# Mutating an antibody Fv against competence protein ComFB

Target, ComFB from Bacillales: MAIRNVMEMIVRDVLLNNKQELKLTCSCDRCLNDIMAHALNHLPPRYIVNSDHQPYVRVMHEADRDGAINILRVVTQAAIVVSANPRCQEHKVLR

Starting Fv (heavy chain H: and light chain L:, each numbered sequentially; unprefixed residues are the target's): VH: EVQLVESGGGLVQPGGSLRLSCAASGFTLSKYMMHWVRQAPGKGLEWVAAIYPSSGDIYYADSVKGRFTISADTSKNTAYLQMNSLRAEDTAVYYCSRGPFSPDNAVWGQGTLVTVSS VL: DIQMTQSPSSLSASVGDRVTITCRASQDIAFFLAWYQQKPGKAPKLLIYSADKLASGVPSRFSGSRSGTDFTLTISSLQPEDFATYYCQQTLTNVATFGQGTKVEIK

The structures and all effects on binding are a prediction model's best guesses, not measurements.

## Trial 1: L:D28F

L:D28F was predicted to weaken binding. The original aspartate in CDR-L1 rested against target I80, so a hydrophobic replacement might seem a natural match. However, the mutant could not be placed on the target with confidence, leaving no reliable contacts to explain the result. The starting design remained the incumbent.

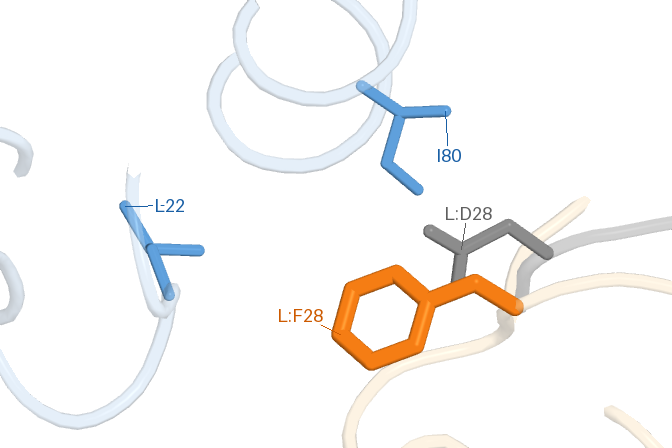
L:D28F beside target L22 and I80, with the old side chain gray, the new one orange and target residues blue. These views use one predicted model apiece and draw its polar contacts as dashes; the text follows the consensus of the predictions, so the two can differ.

## Trial 2: H:S55Q+H:N105E

Together, these mutations were predicted to stabilize the complex. Neither original residue had touched the target consistently. In CDR-H3, the new H:E105 lay against target R65 and formed a salt bridge with it, while H:Q55 in CDR-H2 only grazed P44 and D64. The charge pair is the more obvious explanation, but neither mutation was tested alone. Both were carried forward.

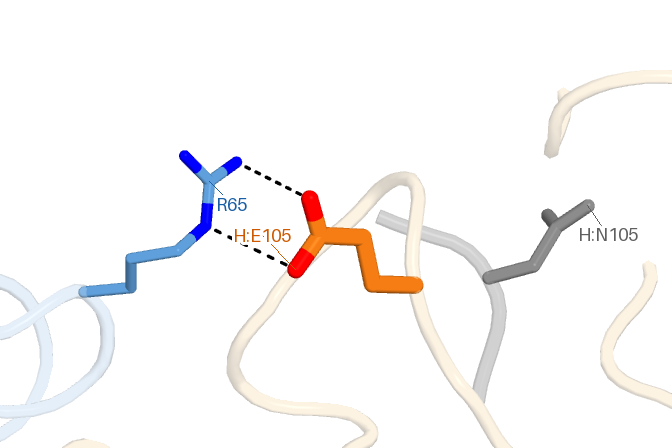
H:N105E with target R65.

## Trial 3: L:L92P

The prediction for L:L92P was a severe destabilization of the complex. This CDR-L3 leucine had packed against T76 and Q77 on a target helix, and its backbone had hydrogen-bonded to R73. No trustworthy pose emerged for the mutant. Proline lacks leucine's reach and restricts the backbone, so it may have spoiled both the packing and the loop's shape. It was rejected.

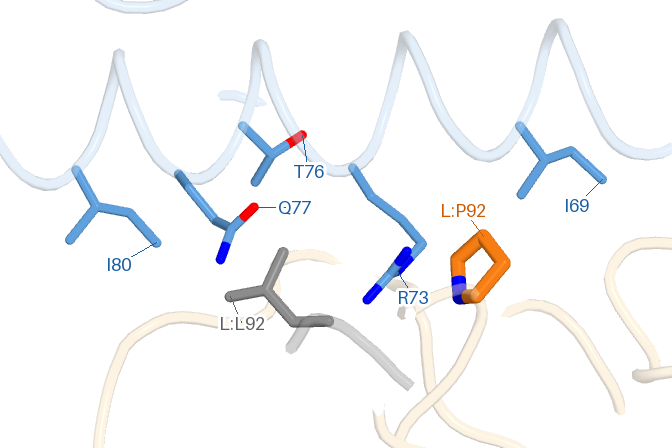
L:L92P laid onto the earlier design's pose, with target I69, R73, T76, Q77 and I80.

## Trial 4: H:F101V

H:F101V was predicted to leave binding essentially unchanged. The CDR-H3 phenylalanine had contacted target I69 and R73; valine kept I69 and touched D66 instead of R73. Elsewhere, H:K31 gained contact with D64 and H:Y52 lost its packing against G67. A smaller hydrophobic group apparently served I69 well enough, but with nothing gained overall, the incumbent kept phenylalanine.

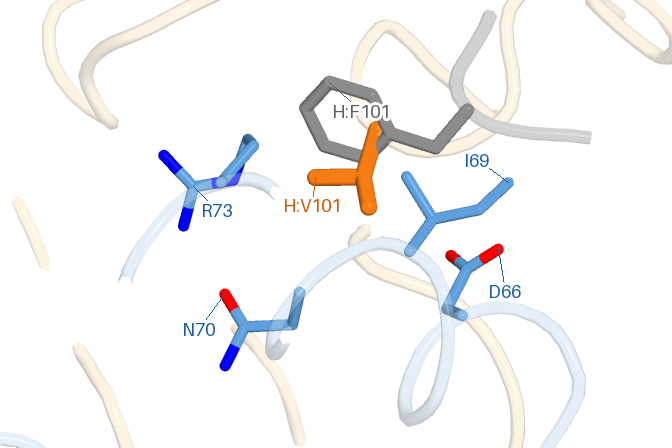
H:F101V among target D66, I69, N70 and R73.

## Trial 5: L:A30Q

L:A30Q was predicted to weaken binding sharply. Alanine at this CDR-L1 position had only brushed target T76, and the glutamine variant had no dependable binding pose. Perhaps there was too little room for a longer polar side chain, although the contacts could not confirm that. Alanine stayed.

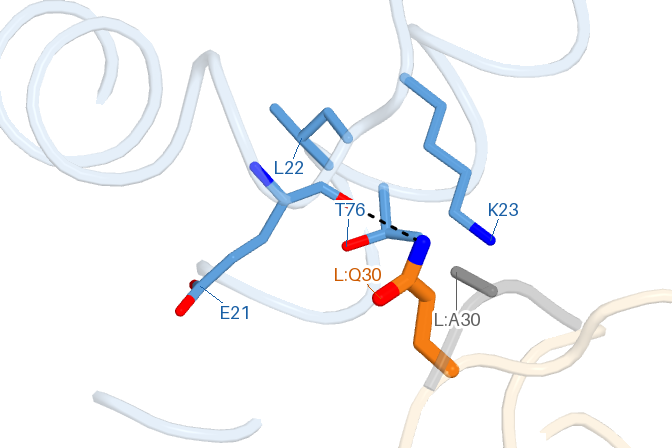
L:A30Q near target E21, L22, K23 and T76.

## Trial 6: H:Y32F

With H:Y32F, the predicted stability of the complex hardly moved. Both rings packed against target D66 from CDR-H1, and H:K31 picked up a contact with D64 in the mutant. Since phenylalanine is tyrosine without the hydroxyl, that group seemed to contribute little here. The incumbent was unchanged.

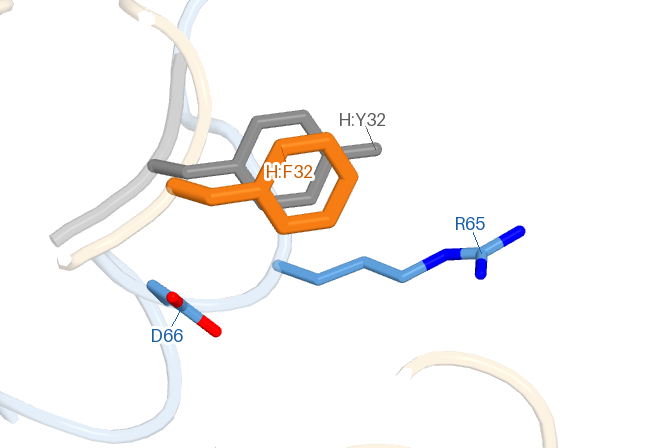
H:Y32F next to target R65 and D66.

## Trial 7: H:D57H

H:D57H was predicted to strengthen binding. Neither aspartate nor histidine made a lasting target contact from this CDR-H2 position, so direct interactions did not explain the gain. One possibility is that it helped to remove a negative charge from a loop facing the target's acidic D64 and D66. The mutation joined the incumbent.

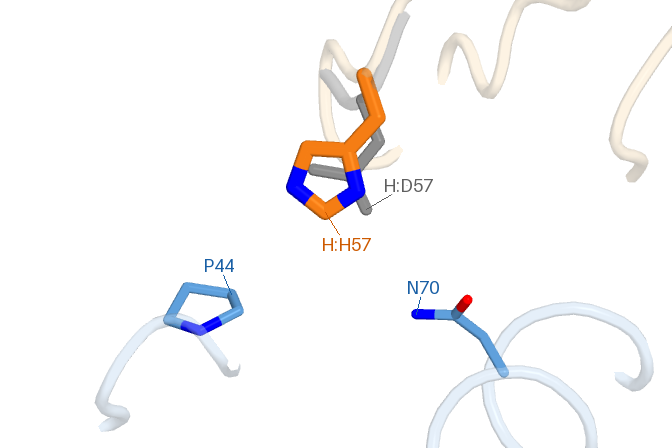
H:D57H with target P44 and N70.

## Trial 8: L:F32A

A large loss of binding strength was predicted for L:F32A. The CDR-L1 ring had lain across target L72, R73 and T76, and without it the pose became uncertain. An aromatic ring can cover both a leucine and the aliphatic stem of an arginine, whereas alanine's methyl group probably left that helical surface bare. Phenylalanine was retained.

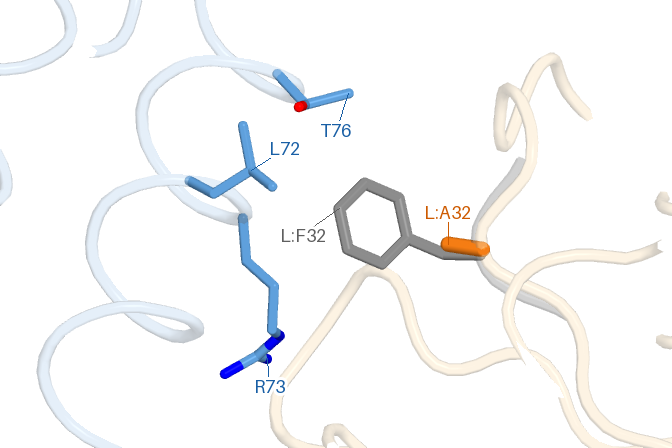
L:F32A superimposed on the earlier design's pose, with target L72, R73 and T76.

## Trial 9: H:Y52S

H:Y52S was predicted to stabilize the complex. The CDR-H2 tyrosine had packed against target D64, D66 and G67, with hydrogen bonds to D64 and the G67 backbone. Serine traded all of this for a hydrogen bond to D66, while H:S102 lost its own bond to that aspartate.

A well-connected residue is therefore not necessarily the best fit. The short hydroxyl side chain may have satisfied D66 while letting the loop sit more comfortably against the target. Serine was carried forward.

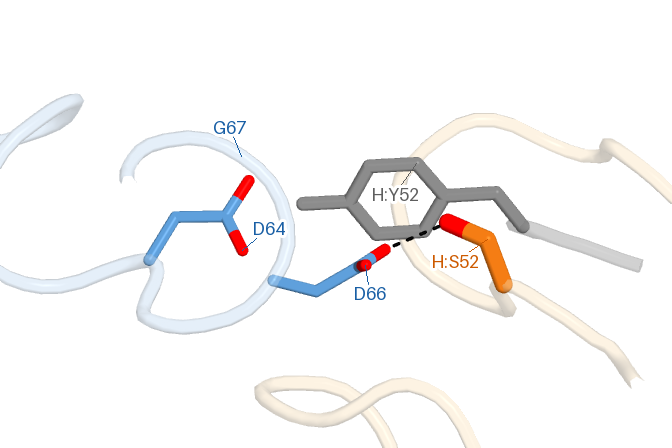
H:Y52S with target D64, D66 and G67.

## Trial 10: H:M33R

Binding was predicted to strengthen with H:M33R. Methionine in CDR-H1 had made only glancing contact with target D66, whereas arginine formed a salt bridge with it. There were apparent costs: the new positive charge sat close to target R73, and L:N94 lost its hydrogen bond to that residue. Pairing with D66 presumably outweighed both, and this variant became the incumbent.

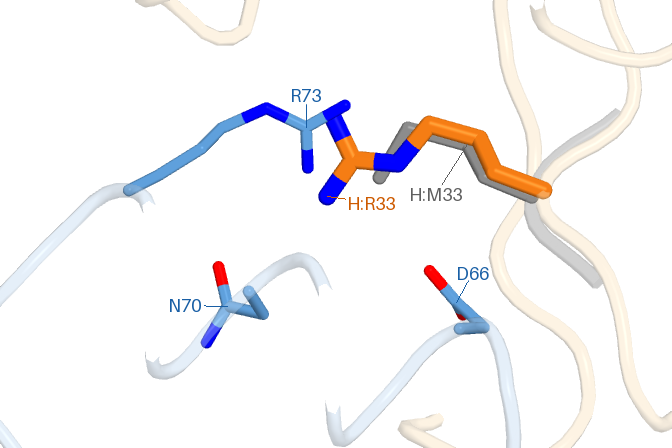
H:M33R with target D66, N70 and R73.

## Trial 11: L:T91S

L:T91S was predicted to be about neutral for binding. This CDR-L3 position hydrogen-bonded to target R73 through its backbone both before and after the mutation. A main-chain interaction can survive a conservative side-chain swap, which probably explains why the methyl group was not missed. The incumbent kept threonine.

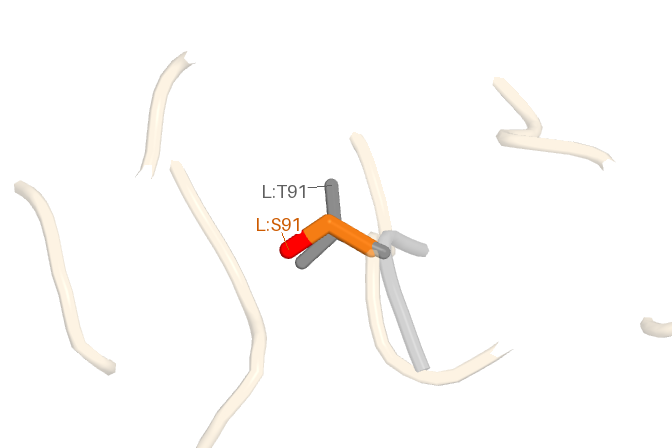
L:T91S, with no target residue close enough to be drawn.

## Trial 12: H:S52R

H:S52R was predicted to destabilize the complex. In place of serine's hydrogen bond to target D66, arginine made a salt bridge and packed against D66 and N70. That looks attractive in isolation, but H:R33 already paired with the same aspartate, and another arginine may have brought crowding and repulsion. Serine, which stayed, had now outperformed both tyrosine and arginine, suggesting that this position favored a small residue.

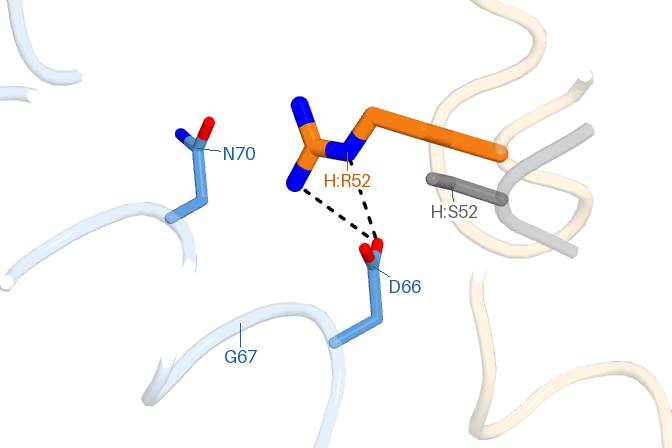
H:S52R with target D66, G67 and N70.

## Trial 13: H:F101I+L:F31I

This pair was predicted to weaken binding greatly. At H:101, isoleucine preserved the contact with target I69. In CDR-L1, L:F31 had spanned E21, L22 and L72, but isoleucine reached only E21. An unfavorable approach between L:D52 and E21 also disappeared, evidently without compensating.

Lost coverage of the target leucines is the likelier cause, especially as valine had been tolerated at H:101, but the mutations were not separated. Neither was kept.

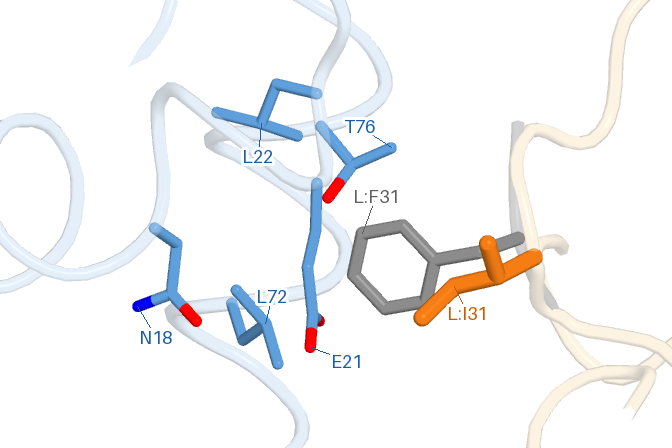
L:F31I with target N18, E21, L22, L72 and T76.

## Trial 14: L:L92G

L:L92G was predicted to destabilize the complex markedly. Leucine's packing against target T76 and Q77 vanished, leaving glycine in only faint contact with R73. Proline and glycine have opposite effects on backbone flexibility, yet both fared very poorly here, which points to the missing leucine side chain as the shared cause. Leucine remained in place.

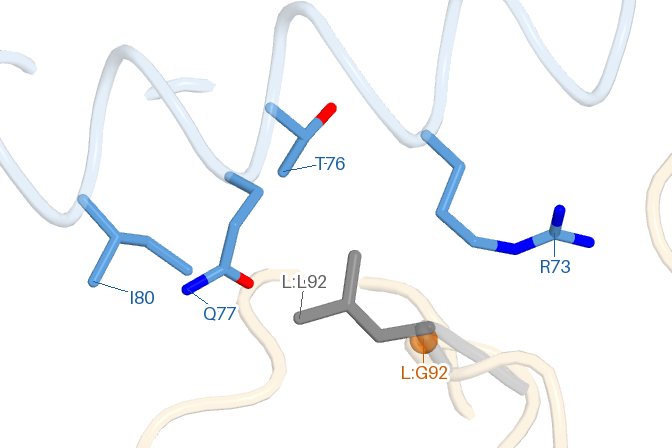
L:L92G with target R73, T76, Q77 and I80.

## Trial 15: H:T28S

No appreciable change in binding was predicted for H:T28S. Neither residue engaged the target steadily from this spot in CDR-H1, and exchanging one small hydroxyl side chain for another would be expected to matter little. The incumbent stood.

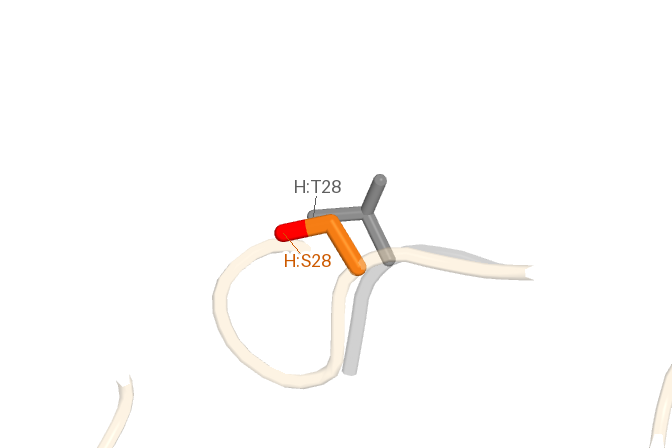
H:T28S, with no target residue near enough to appear.

## Trial 16: H:P103K

H:P103K was predicted to strengthen binding. In the incumbent, this CDR-H3 proline had no persistent target contact, and lysine made none either. The gains appeared in CDR-H1: H:K31 hydrogen-bonded to the backbone of target E62 and packed against A63, while H:R33 added packing against D66. Replacing the rigid proline may have let the heavy-chain loops settle differently, so the benefit was probably indirect. Lysine was carried forward.

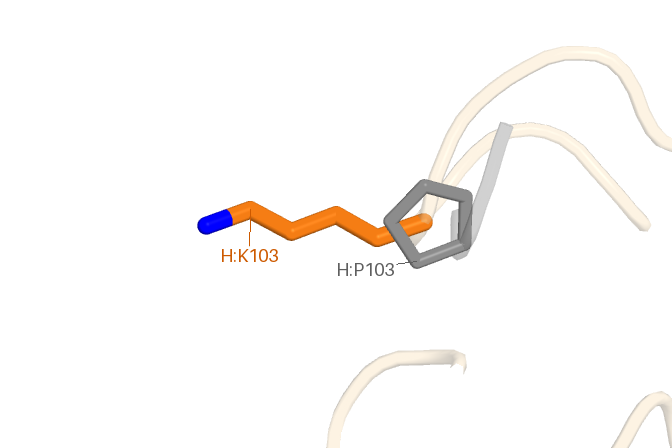
H:P103K, with no target residue within drawing range.

## Trial 17: H:F101I+H:S102D

These neighboring CDR-H3 mutations were predicted to weaken binding. H:I101 lost the hold that phenylalanine had on target I69. H:S102 had skimmed R65, but aspartate formed no salt bridge there and merely brushed the hydrophobic I69 and L72, poor partners for a carboxylate.

Further away, H:K31 lost its hydrogen bond to the E62 backbone, and target D64 lost both packing from H:S54 and a hydrogen bond from H:Q55. This suggests a broader shift of the heavy chain, though neither mutation could be blamed individually. Both were discarded.

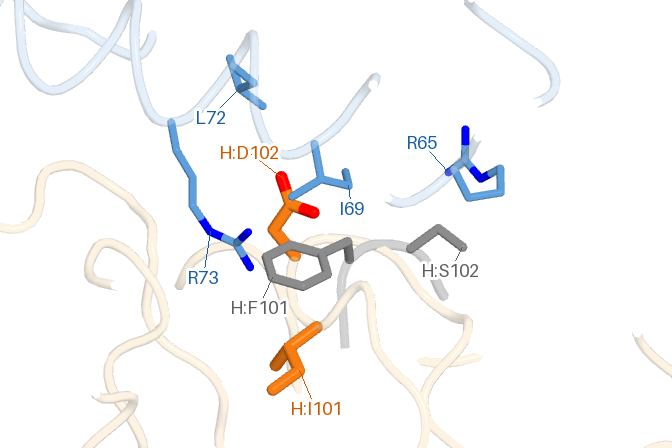
H:F101I+H:S102D with target R65, I69, L72 and R73.

## The final design

The best design was the incumbent from trial 16, carrying H:M33R+H:Y52S+H:S55Q+H:D57H+H:P103K+H:N105E with the light chain unchanged. It was predicted to bind much more strongly than the starting Fv, and its interface was modelled with confidence.

Final sequence: VH: EVQLVESGGGLVQPGGSLRLSCAASGFTLSKYRMHWVRQAPGKGLEWVAAISPSQGHIYYADSVKGRFTISADTSKNTAYLQMNSLRAEDTAVYYCSRGPFSKDEAVWGQGTLVTVSS VL: DIQMTQSPSSLSASVGDRVTITCRASQDIAFFLAWYQQKPGKAPKLLIYSADKLASGVPSRFSGSRSGTDFTLTISSLQPEDFATYYCQQTLTNVATFGQGTKVEIK

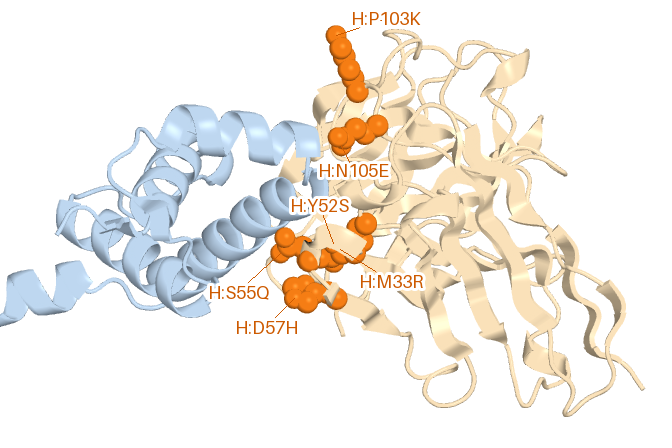
The whole final complex, with the target pale blue, the binder pale orange and side chains that differ from the start as orange spheres.

## What ComFB wants from a binder

On the heavy-chain side, the predictions favor polar and charged partners for the target stretch from E62 to G67. Target D66 was best served by arginine at H:33 and a small hydrogen-bonding serine at H:52. H:E105 paired with R65 and H:Q55 hydrogen-bonded to the loop residue D64, although their benefit was seen only jointly. H:S54 also bonded to D64, and H:K31 to the target backbone. Nearby, H:32 accepted either tyrosine or phenylalanine, and I69 could be covered by phenylalanine or valine at H:101. Histidine at H:57 and lysine at H:103 were favored without steady target contacts.

On the light-chain side, the predictions favor preserving hydrophobic packing against the target helices: an aromatic L:F32 over L72, R73 and T76, L:L92 against T76 and Q77, and probably L:F31 across E21, L22 and L72. L:91 reached R73 through its backbone and tolerated threonine or serine. L:K53 formed a salt bridge with E21 in the final model, but was never varied.

The predictions argue against stripping down L:F32 or L:L92, enlarging L:A30 to glutamine, replacing L:D28 with phenylalanine, or putting a bulky residue at H:52, even one that adds a salt bridge. They also disfavor combining H:F101I with either L:F31I or H:S102D.